User: The target is copper resistance protein CopC from Thermaceae.

Target sequence: MRWYVGLLLLVAPVFAHAEYRSSTPPANATLRTMPRSVTINFSEAVEVRLSSFKVYPLETPPAALGNFTQLRRLARSLVQQVLPLRNDTTRRVDAGVSTTARTSKSVTVLLKPGLQPGAYVVMWKNLGVDGHTETDFFVFVYKPS

Starting minibinder sequence: FKEFVKEVKDSVLEILDKDPEGNVDQEDLFEFLKKVLKIEGLKSDDSVLKDVAVASKQWHFVKENGGDPKLEKELKKNMNEAFERFLKSLKKNN

Predicted structure:
Amino acid sequence: MRWYVGLLLLVAPVFAHAEYRSSTPPANATLRTMPRSVTINFSEAVEVRLSSFKVYPLETPPAALGNFTQLRRLARSLVQQVLPLRNDTTRRVDAGVSTTARTSKSVTVLLKPGLQPGAYVVMWKNLGVDGHTETDFFVFVYKPS
Amino acid sequence: FKEFVKEVKDSVLEILDKDPEGNVDQEDLFEFLKKVLKIEGLKSDDSVLKDVAVASKQWHFVKENGGDPKLEKELKKNMNEAFERFLKSLKKNN
């Protein structure tokens, strides 16, 4: 039994999480053209290779495509289900991280070609350079006119 | 010192296991290691303790959050090497 564990509970850390700041496409965007990639900008640098980034199609009733509050609720449930999965290549629509720096405030994730109109969830669990972790996501809609 | 280092490693990983939200950062682990050494009356190099903190957090994060098994093995090797350097630092300084 490790008696040392209790020592950590008395530390009051000063910390900064690598939080979502902005993205391309922006959160809650409806796009006429599907981008080839998504870029996420964080408030602090993340360990790029160690962090997990995924993009999933979001299955929705057609009526939900105009309702980002509903889309985000559905997306949150999906994130909880699929972000921890290891063998989900056929369900994901991302094609890897193109950012090559070890650490960066900006991470670019490639998308597979030929994606259908609909809602998509960009999700991650990042490891900040200071060792803090953050899980978050955003939704966008691809709706060619 | 081998047994002590093994106990410290187990304690670090237990702290991380009990921190699913990722609130324990590398500086917290470094401070934990310093406190443990102070209680035991032992000295080690600060850079070695920081390396242990970083390597342990990185391996534990990737192990718990999935992804590339090759990366997980690489990070486990890095963590084990950091603890070997910790053992050597204890022998050198005590």

All structures and binding effects discussed here are computed predictions, not measurements. What happens with the binder mutation Lys57→Leu?

Expert: It is predicted to be damaging, so the starting design remains the current lead. Lys57, in the binder's third helix, rests against target Leu127 and Gly131 and hydrogen-bonds to the Gly131 backbone. Leucine touches both residues but cannot make that bond, which probably accounts for the setback. Binder Gln26 also loses its packing against Gly131.

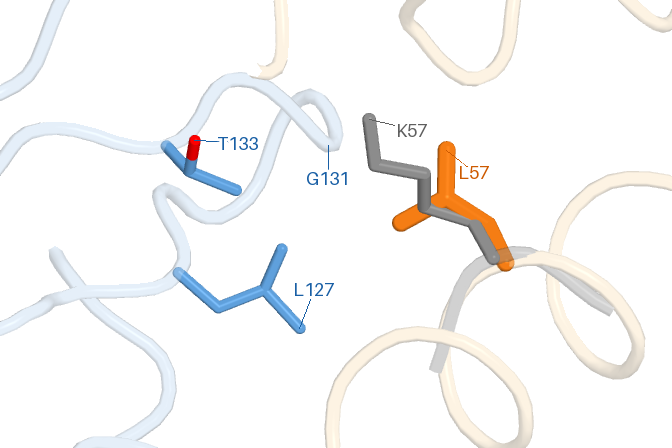
Lys57→Leu, with the old side chain in gray, the new one in orange, and target Leu127, Gly131 and Thr133 in blue. Each close-up shows one of several predicted models, with close polar atoms joined by dashes; the discussion ignores those that don't recur across predictions.

User: What about Glu7→Val in the first helix?

Expert: This mutation is predicted to be tolerated, with no gain, and is not kept. Glu7 forms a salt bridge with target Arg2, whereas valine finds no lasting partner. Binder Asp10 loses its own bridge to Arg2, and some packing on target Tyr4 and Leu8 goes, while binder Asp25 gains a hydrogen bond to target His132.

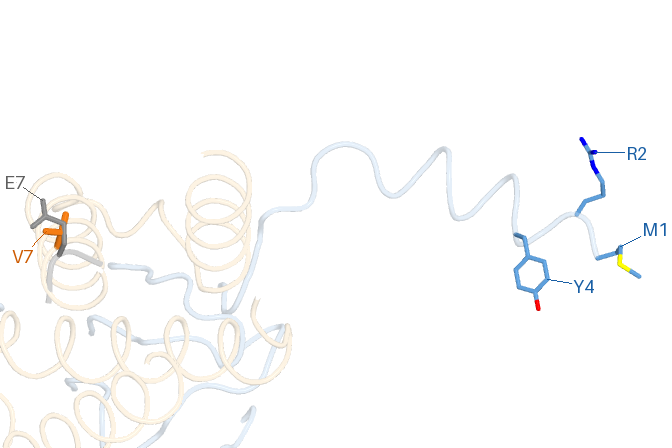
Glu7→Val beside target Met1, Arg2 and Tyr4.

User: How does Asp25→Arg fare?

Expert: The modelled interface is about as good as before, and the current lead stays. Asp25, in the loop before the binder's second helix, touches target Gly131 and His132 and lies near the similarly charged Asp130. Arginine removes that mismatch and lies against Asp130 and His132, so relieving the repulsion seems insufficient on its own.

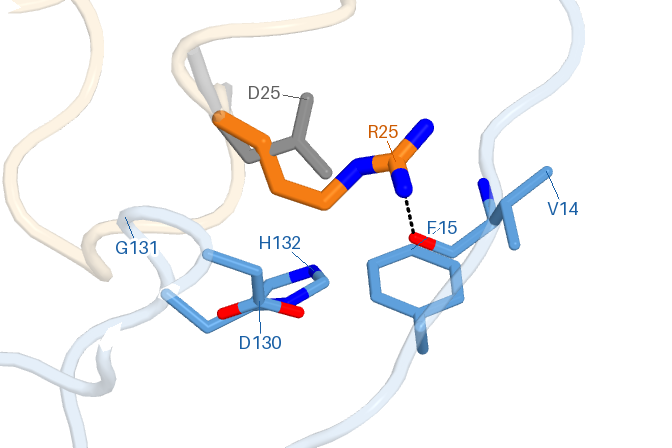
Asp25→Arg with target Asp130, Gly131 and His132.

User: And Gly22→Leu, in the same loop?

Expert: The modelled interface deteriorates, so glycine is retained. Gly22 makes a backbone-to-backbone hydrogen bond with Thr133 on a target strand. Leucine holds no stable contact, the binder shifts, and binder Glu21 also loses its backbone bond to Thr133. The loop may need glycine's small size or flexibility to approach the strand.

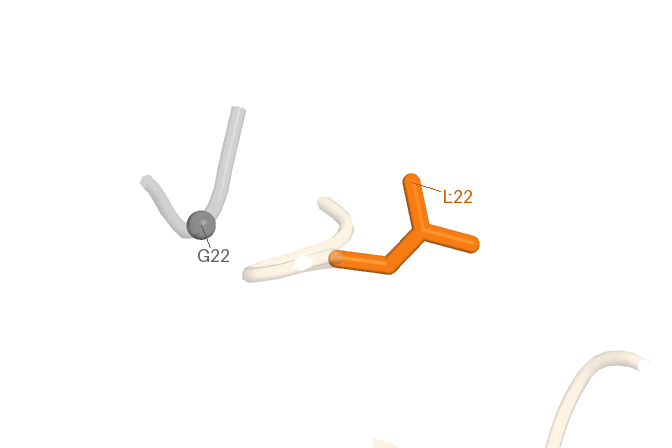
Gly22→Leu, with the earlier binder superimposed on the new pose.

User: What does Leu71→Glu do?

Expert: It is predicted to be damaging and is dropped. Leu71, in the binder's fourth helix, sits against target Arg49 and Leu50. Glutamate still touches Leu50 and forms a salt bridge with Arg49, but binder Glu74 loses its bridge to that arginine. The design apparently just trades one bridge for another while giving Leu50 a less hydrophobic neighbor.

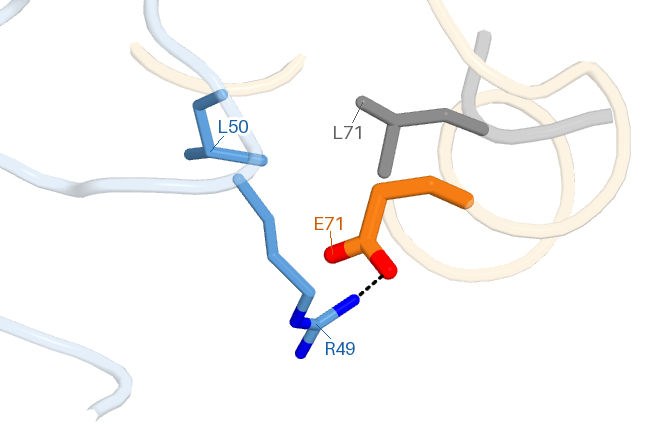
Leu71→Glu next to target Arg49 and Leu50.

User: What is the effect of Glu7→Lys?

Expert: The charge reversal is predicted to be tolerated, leaving the current lead in place. Lysine has no persistent target contact, and the bridges from binder positions 7 and 10 to target Arg2 disappear again. Together with the valine design, this suggests that they contribute little.

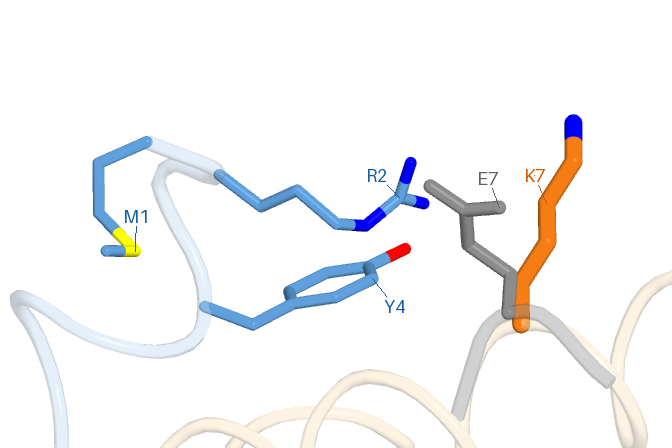
Glu7→Lys beside target Met1, Arg2 and Tyr4.

User: How about Ile15→Gly?

Expert: The modelled interface holds level, and the mutation is not carried forward. Ile15, in the binder's first helix, leans on target Val5 and Leu8, which glycine scarcely reaches. Binder Leu29 picks up contact with Leu8 and may compensate.

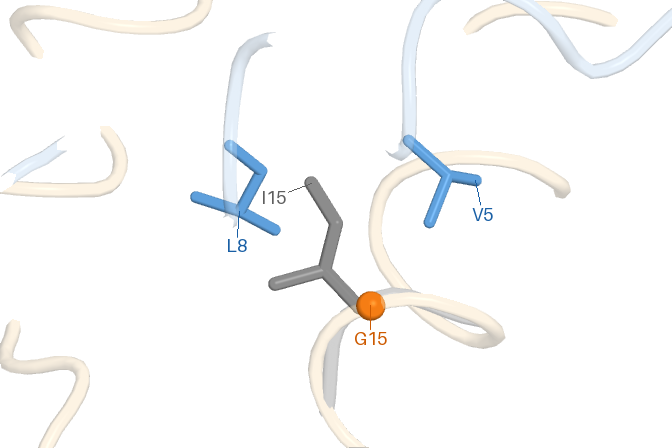
Ile15→Gly with target Val5 and Leu8.

User: What happens with Gly67→Gln?

Expert: The modelled interface improves, and this design becomes the current lead. Gly67, in the loop between the binder's third and fourth helices, only grazes target Arg86. Glutamine lies along Arg86 and hydrogen-bonds to the backbone of target Leu85. Its length and amide tip probably give the binder a new hold on this target loop.

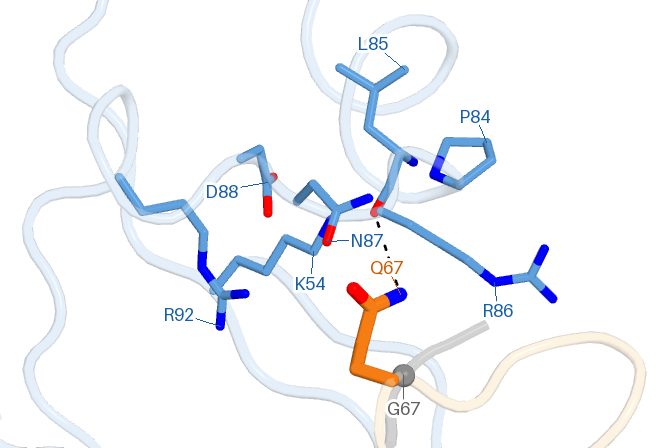
Gly67→Gln among target residues including Leu85, Arg86 and Asp88.

User: And Gln67→Leu?

Expert: That is predicted to be damaging, so Gln67 stays. Leucine cannot hydrogen-bond through its side chain and makes only faint contact with target Leu85 and Arg86. Bulk alone appears not to replace a polar tip here.

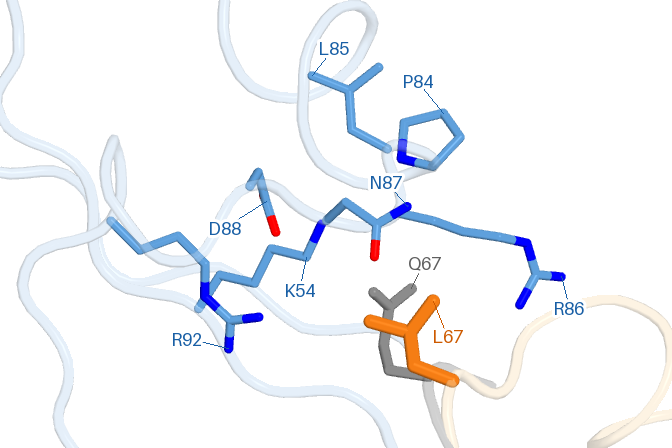
Gln67→Leu among target residues including Leu85, Arg86 and Asp88.

User: How does Leu71→Phe compare with the current lead?

Expert: The modelled interface deteriorates, and leucine is kept. Phenylalanine touches the same target residues, Arg49 and Leu50. Binder Phe61 even gains contact with Leu50, and binder Glu72 a salt bridge with target Arg86. The contacts do not explain the result, though the ring may fit less comfortably than leucine.

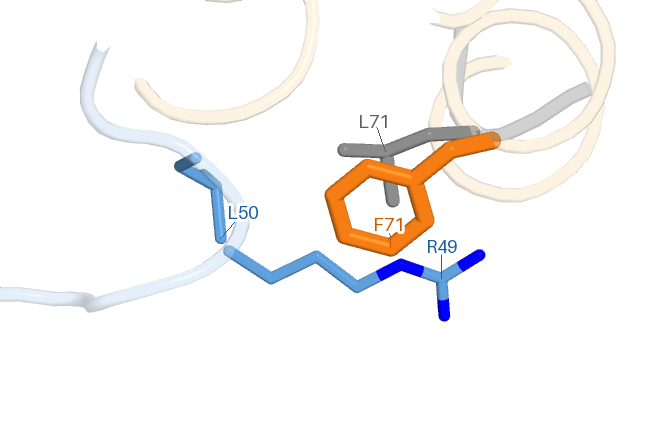
Leu71→Phe next to target Arg49 and Leu50.

User: What about Asp25→Lys?

Expert: It is predicted to be tolerated, without displacing the current lead. There, binder Asp25 touches target Gly131 and hydrogen-bonds to His132. Lysine gives up both interactions and rests against target Val14 and His132. As with arginine, a positive charge near target Asp130 brings no net benefit.

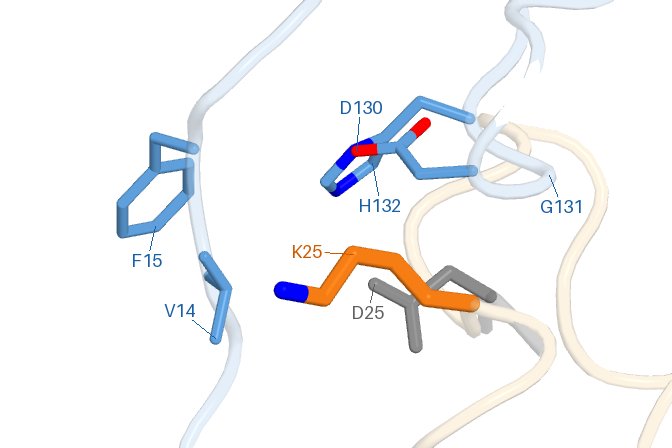
Asp25→Lys with target Val14, Asp130 and His132.

User: What does Gly66→Trp do?

Expert: This mutation is predicted to be damaging and is set aside. Gly66, in the binder loop after the third helix, just brushes target Arg86. Tryptophan reaches target Ser52, and binder Asp28 gains contact with target Val11. Those additions do not account for the decline; perhaps the turn needs a backbone shape that glycine adopts more easily.

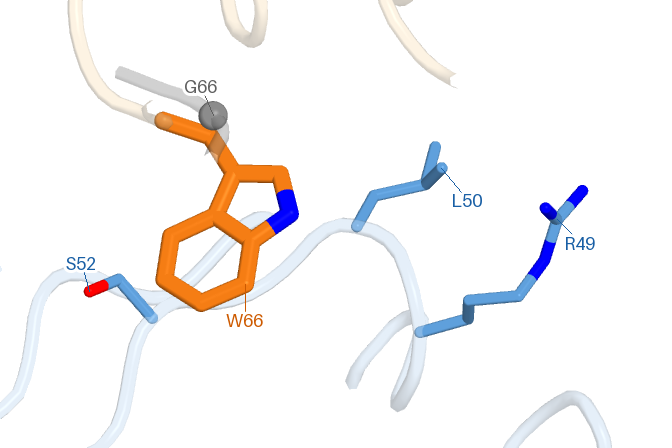
Gly66→Trp near target Arg49, Leu50 and Ser52.

User: And Phe61→Gln?

Expert: The modelled interface deteriorates sharply, so the current lead stands. Phe61, in the binder's third helix, spreads across target Lys125, Asn126, Leu127 and Thr133. With glutamine, the binder cannot be placed reliably on the target, so there are no new contacts to interpret. The broad hydrophobic ring likely anchors the binder on these strands in a way a flexible polar chain cannot.

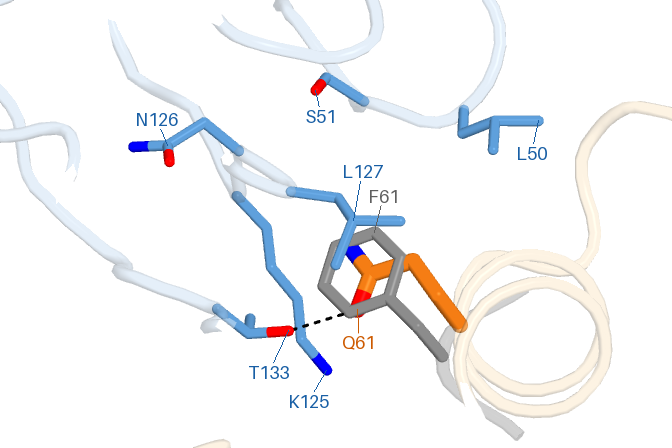
Phe61→Gln with target Lys125, Asn126, Leu127 and Thr133.

User: How does Asp25→Gly fare?

Expert: It is predicted to be advantageous and joins Gln67 in the current lead. The acidic side chain near target Asp130 is gone, and the backbones of binder Gly25 and Asn23 now hydrogen-bond to target His132. Binder Glu21 loses its bond to target Thr133, and binder Phe32 its contact with target Leu8. Since arginine and lysine also remove the negative charge without helping, the gain plausibly comes from letting the loop backbone settle against His132.

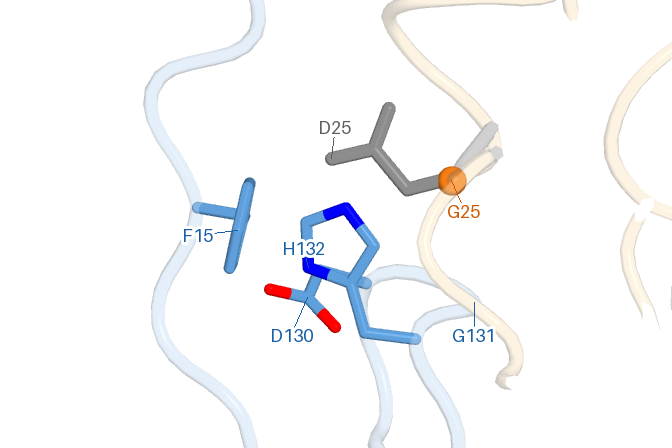
Asp25→Gly with target Asp130, Gly131 and His132.

User: What about Gln26→Asn?

Expert: The modelled interface improves, making this design the current lead. Gln26, at the start of the binder's second helix, pairs backbone to backbone with target Asp130 and directs its side chain to the Gly131 backbone. Asparagine preserves the pairing, but its amide bonds to the backbones of target Val129 and Asp130 instead. Being one carbon shorter seems to suit this target turn.

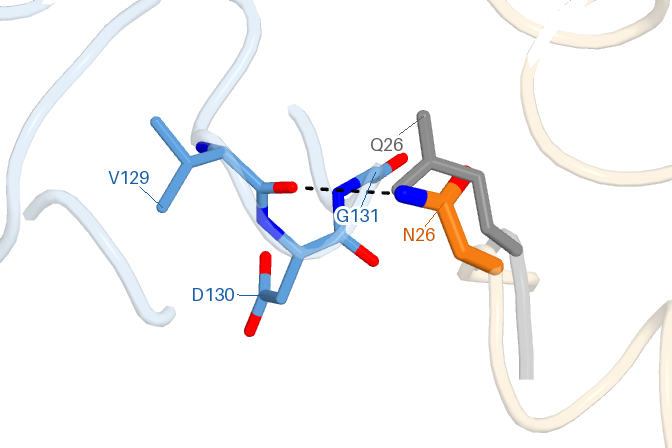
Gln26→Asn beside target Val129, Asp130 and Gly131.

User: What is the effect of Asn23→Arg?

Expert: The modelled interface neither improves nor deteriorates, so Asn23 stays. This binder loop residue touches target Val11 and bonds through its backbone to target His132. Arginine loses the former contact and keeps the latter, suggesting that the backbone matters more than the side chain.

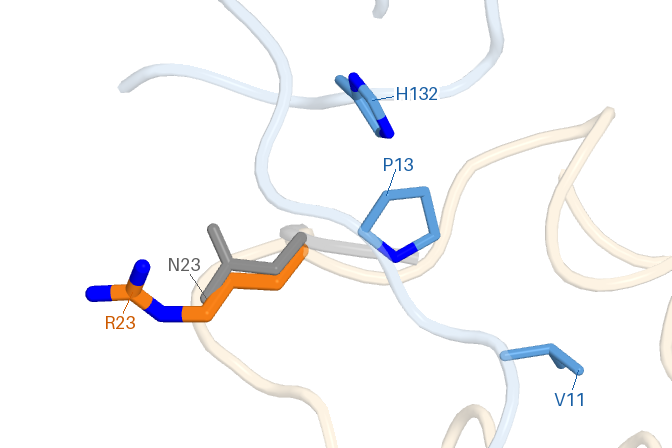
Asn23→Arg near target Val11, Pro13 and His132.

User: And Gln67→Glu?

Expert: Glutamate is predicted to be tolerated, but the current lead keeps glutamine. The bond to target Leu85 and the packing on Arg86 give way to a salt bridge with target Arg92, close to the negative charge of target Asp88. One polar attachment appears to substitute for another, an option leucine lacks.

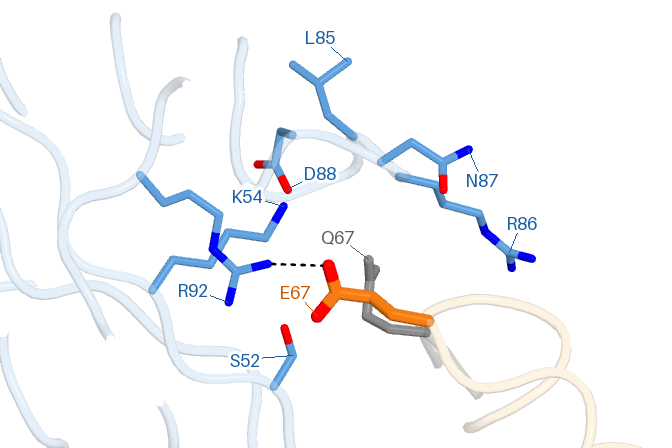
Gln67→Glu with target Leu85, Arg86, Asp88 and Arg92.

User: How about Lys57→Arg?

Expert: It is predicted to be tolerated, with no advantage, so lysine remains. Arginine preserves the packing on target Leu127 and Gly131 and the hydrogen bond to the Gly131 backbone. Binder Ile15 and Lys35 gain contacts with target Val5 and Leu10, respectively. Set beside the leucine design, this supports a need for a long hydrogen-bond donor.

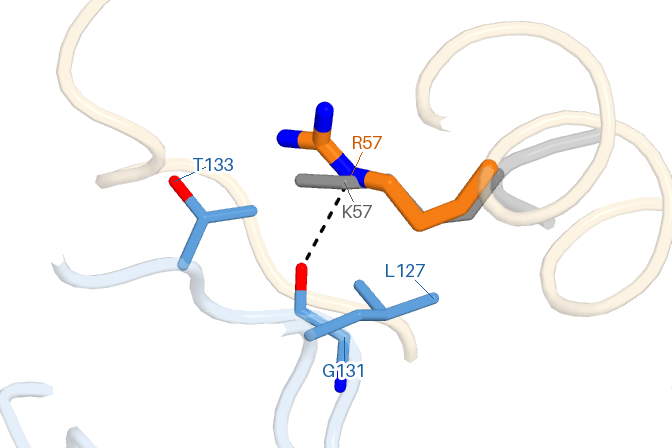
Lys57→Arg with target Leu127, Gly131 and Thr133.

User: Which design is best overall?

Expert: The one carrying Asp25→Gly, Gln26→Asn and Gly67→Gln. Its interface is confidently modelled and is predicted to be far better than that of the starting design.

Its sequence is: FKEFVKEVKDSVLEILDKDPEGNVGNEDLFEFLKKVLKIEGLKSDDSVLKDVAVASKQWHFVKENGQDPKLEKELKKNMNEAFERFLKSLKKNN

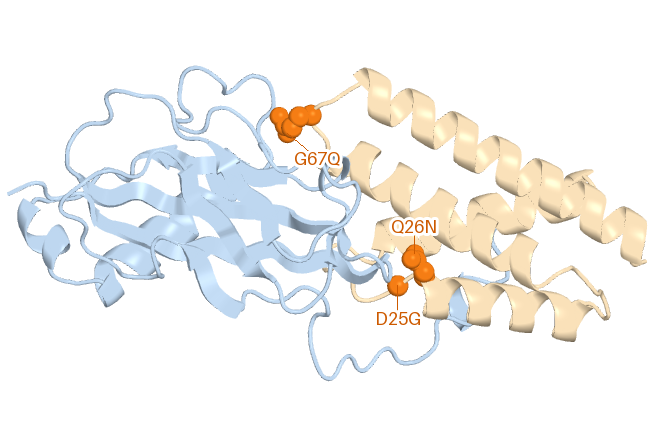
The whole final complex, with the target in pale blue, the binder in pale orange, and side chains that differ from the start as orange spheres.

User: What does this target want from a binder?

Expert: The predictions favor a hydrophobic center flanked by hydrogen bonds to the target's backbone. At the center, binder Phe61 covers the target strands around Leu127, and binder Leu71 meets target Leu50, where leucine does better than an acid or an aromatic ring.

Around that center, they favor lysine or arginine at binder position 57 to reach target Gly131, asparagine at 26 for the target's Val129–Asp130 turn, and glutamine or glutamate at 67 for the target loop around Arg86. Glycine is preferred at binder positions 22, 25 and 66, probably because it lets the loops fit closely.

The changes to avoid are bulky residues at binder positions 22 and 66, leucine at 57 or 67, and especially glutamine in place of Phe61. Salt bridges to target Arg2, the side chain of binder Ile15 and a positive charge at binder position 25 are expected to add little to binding.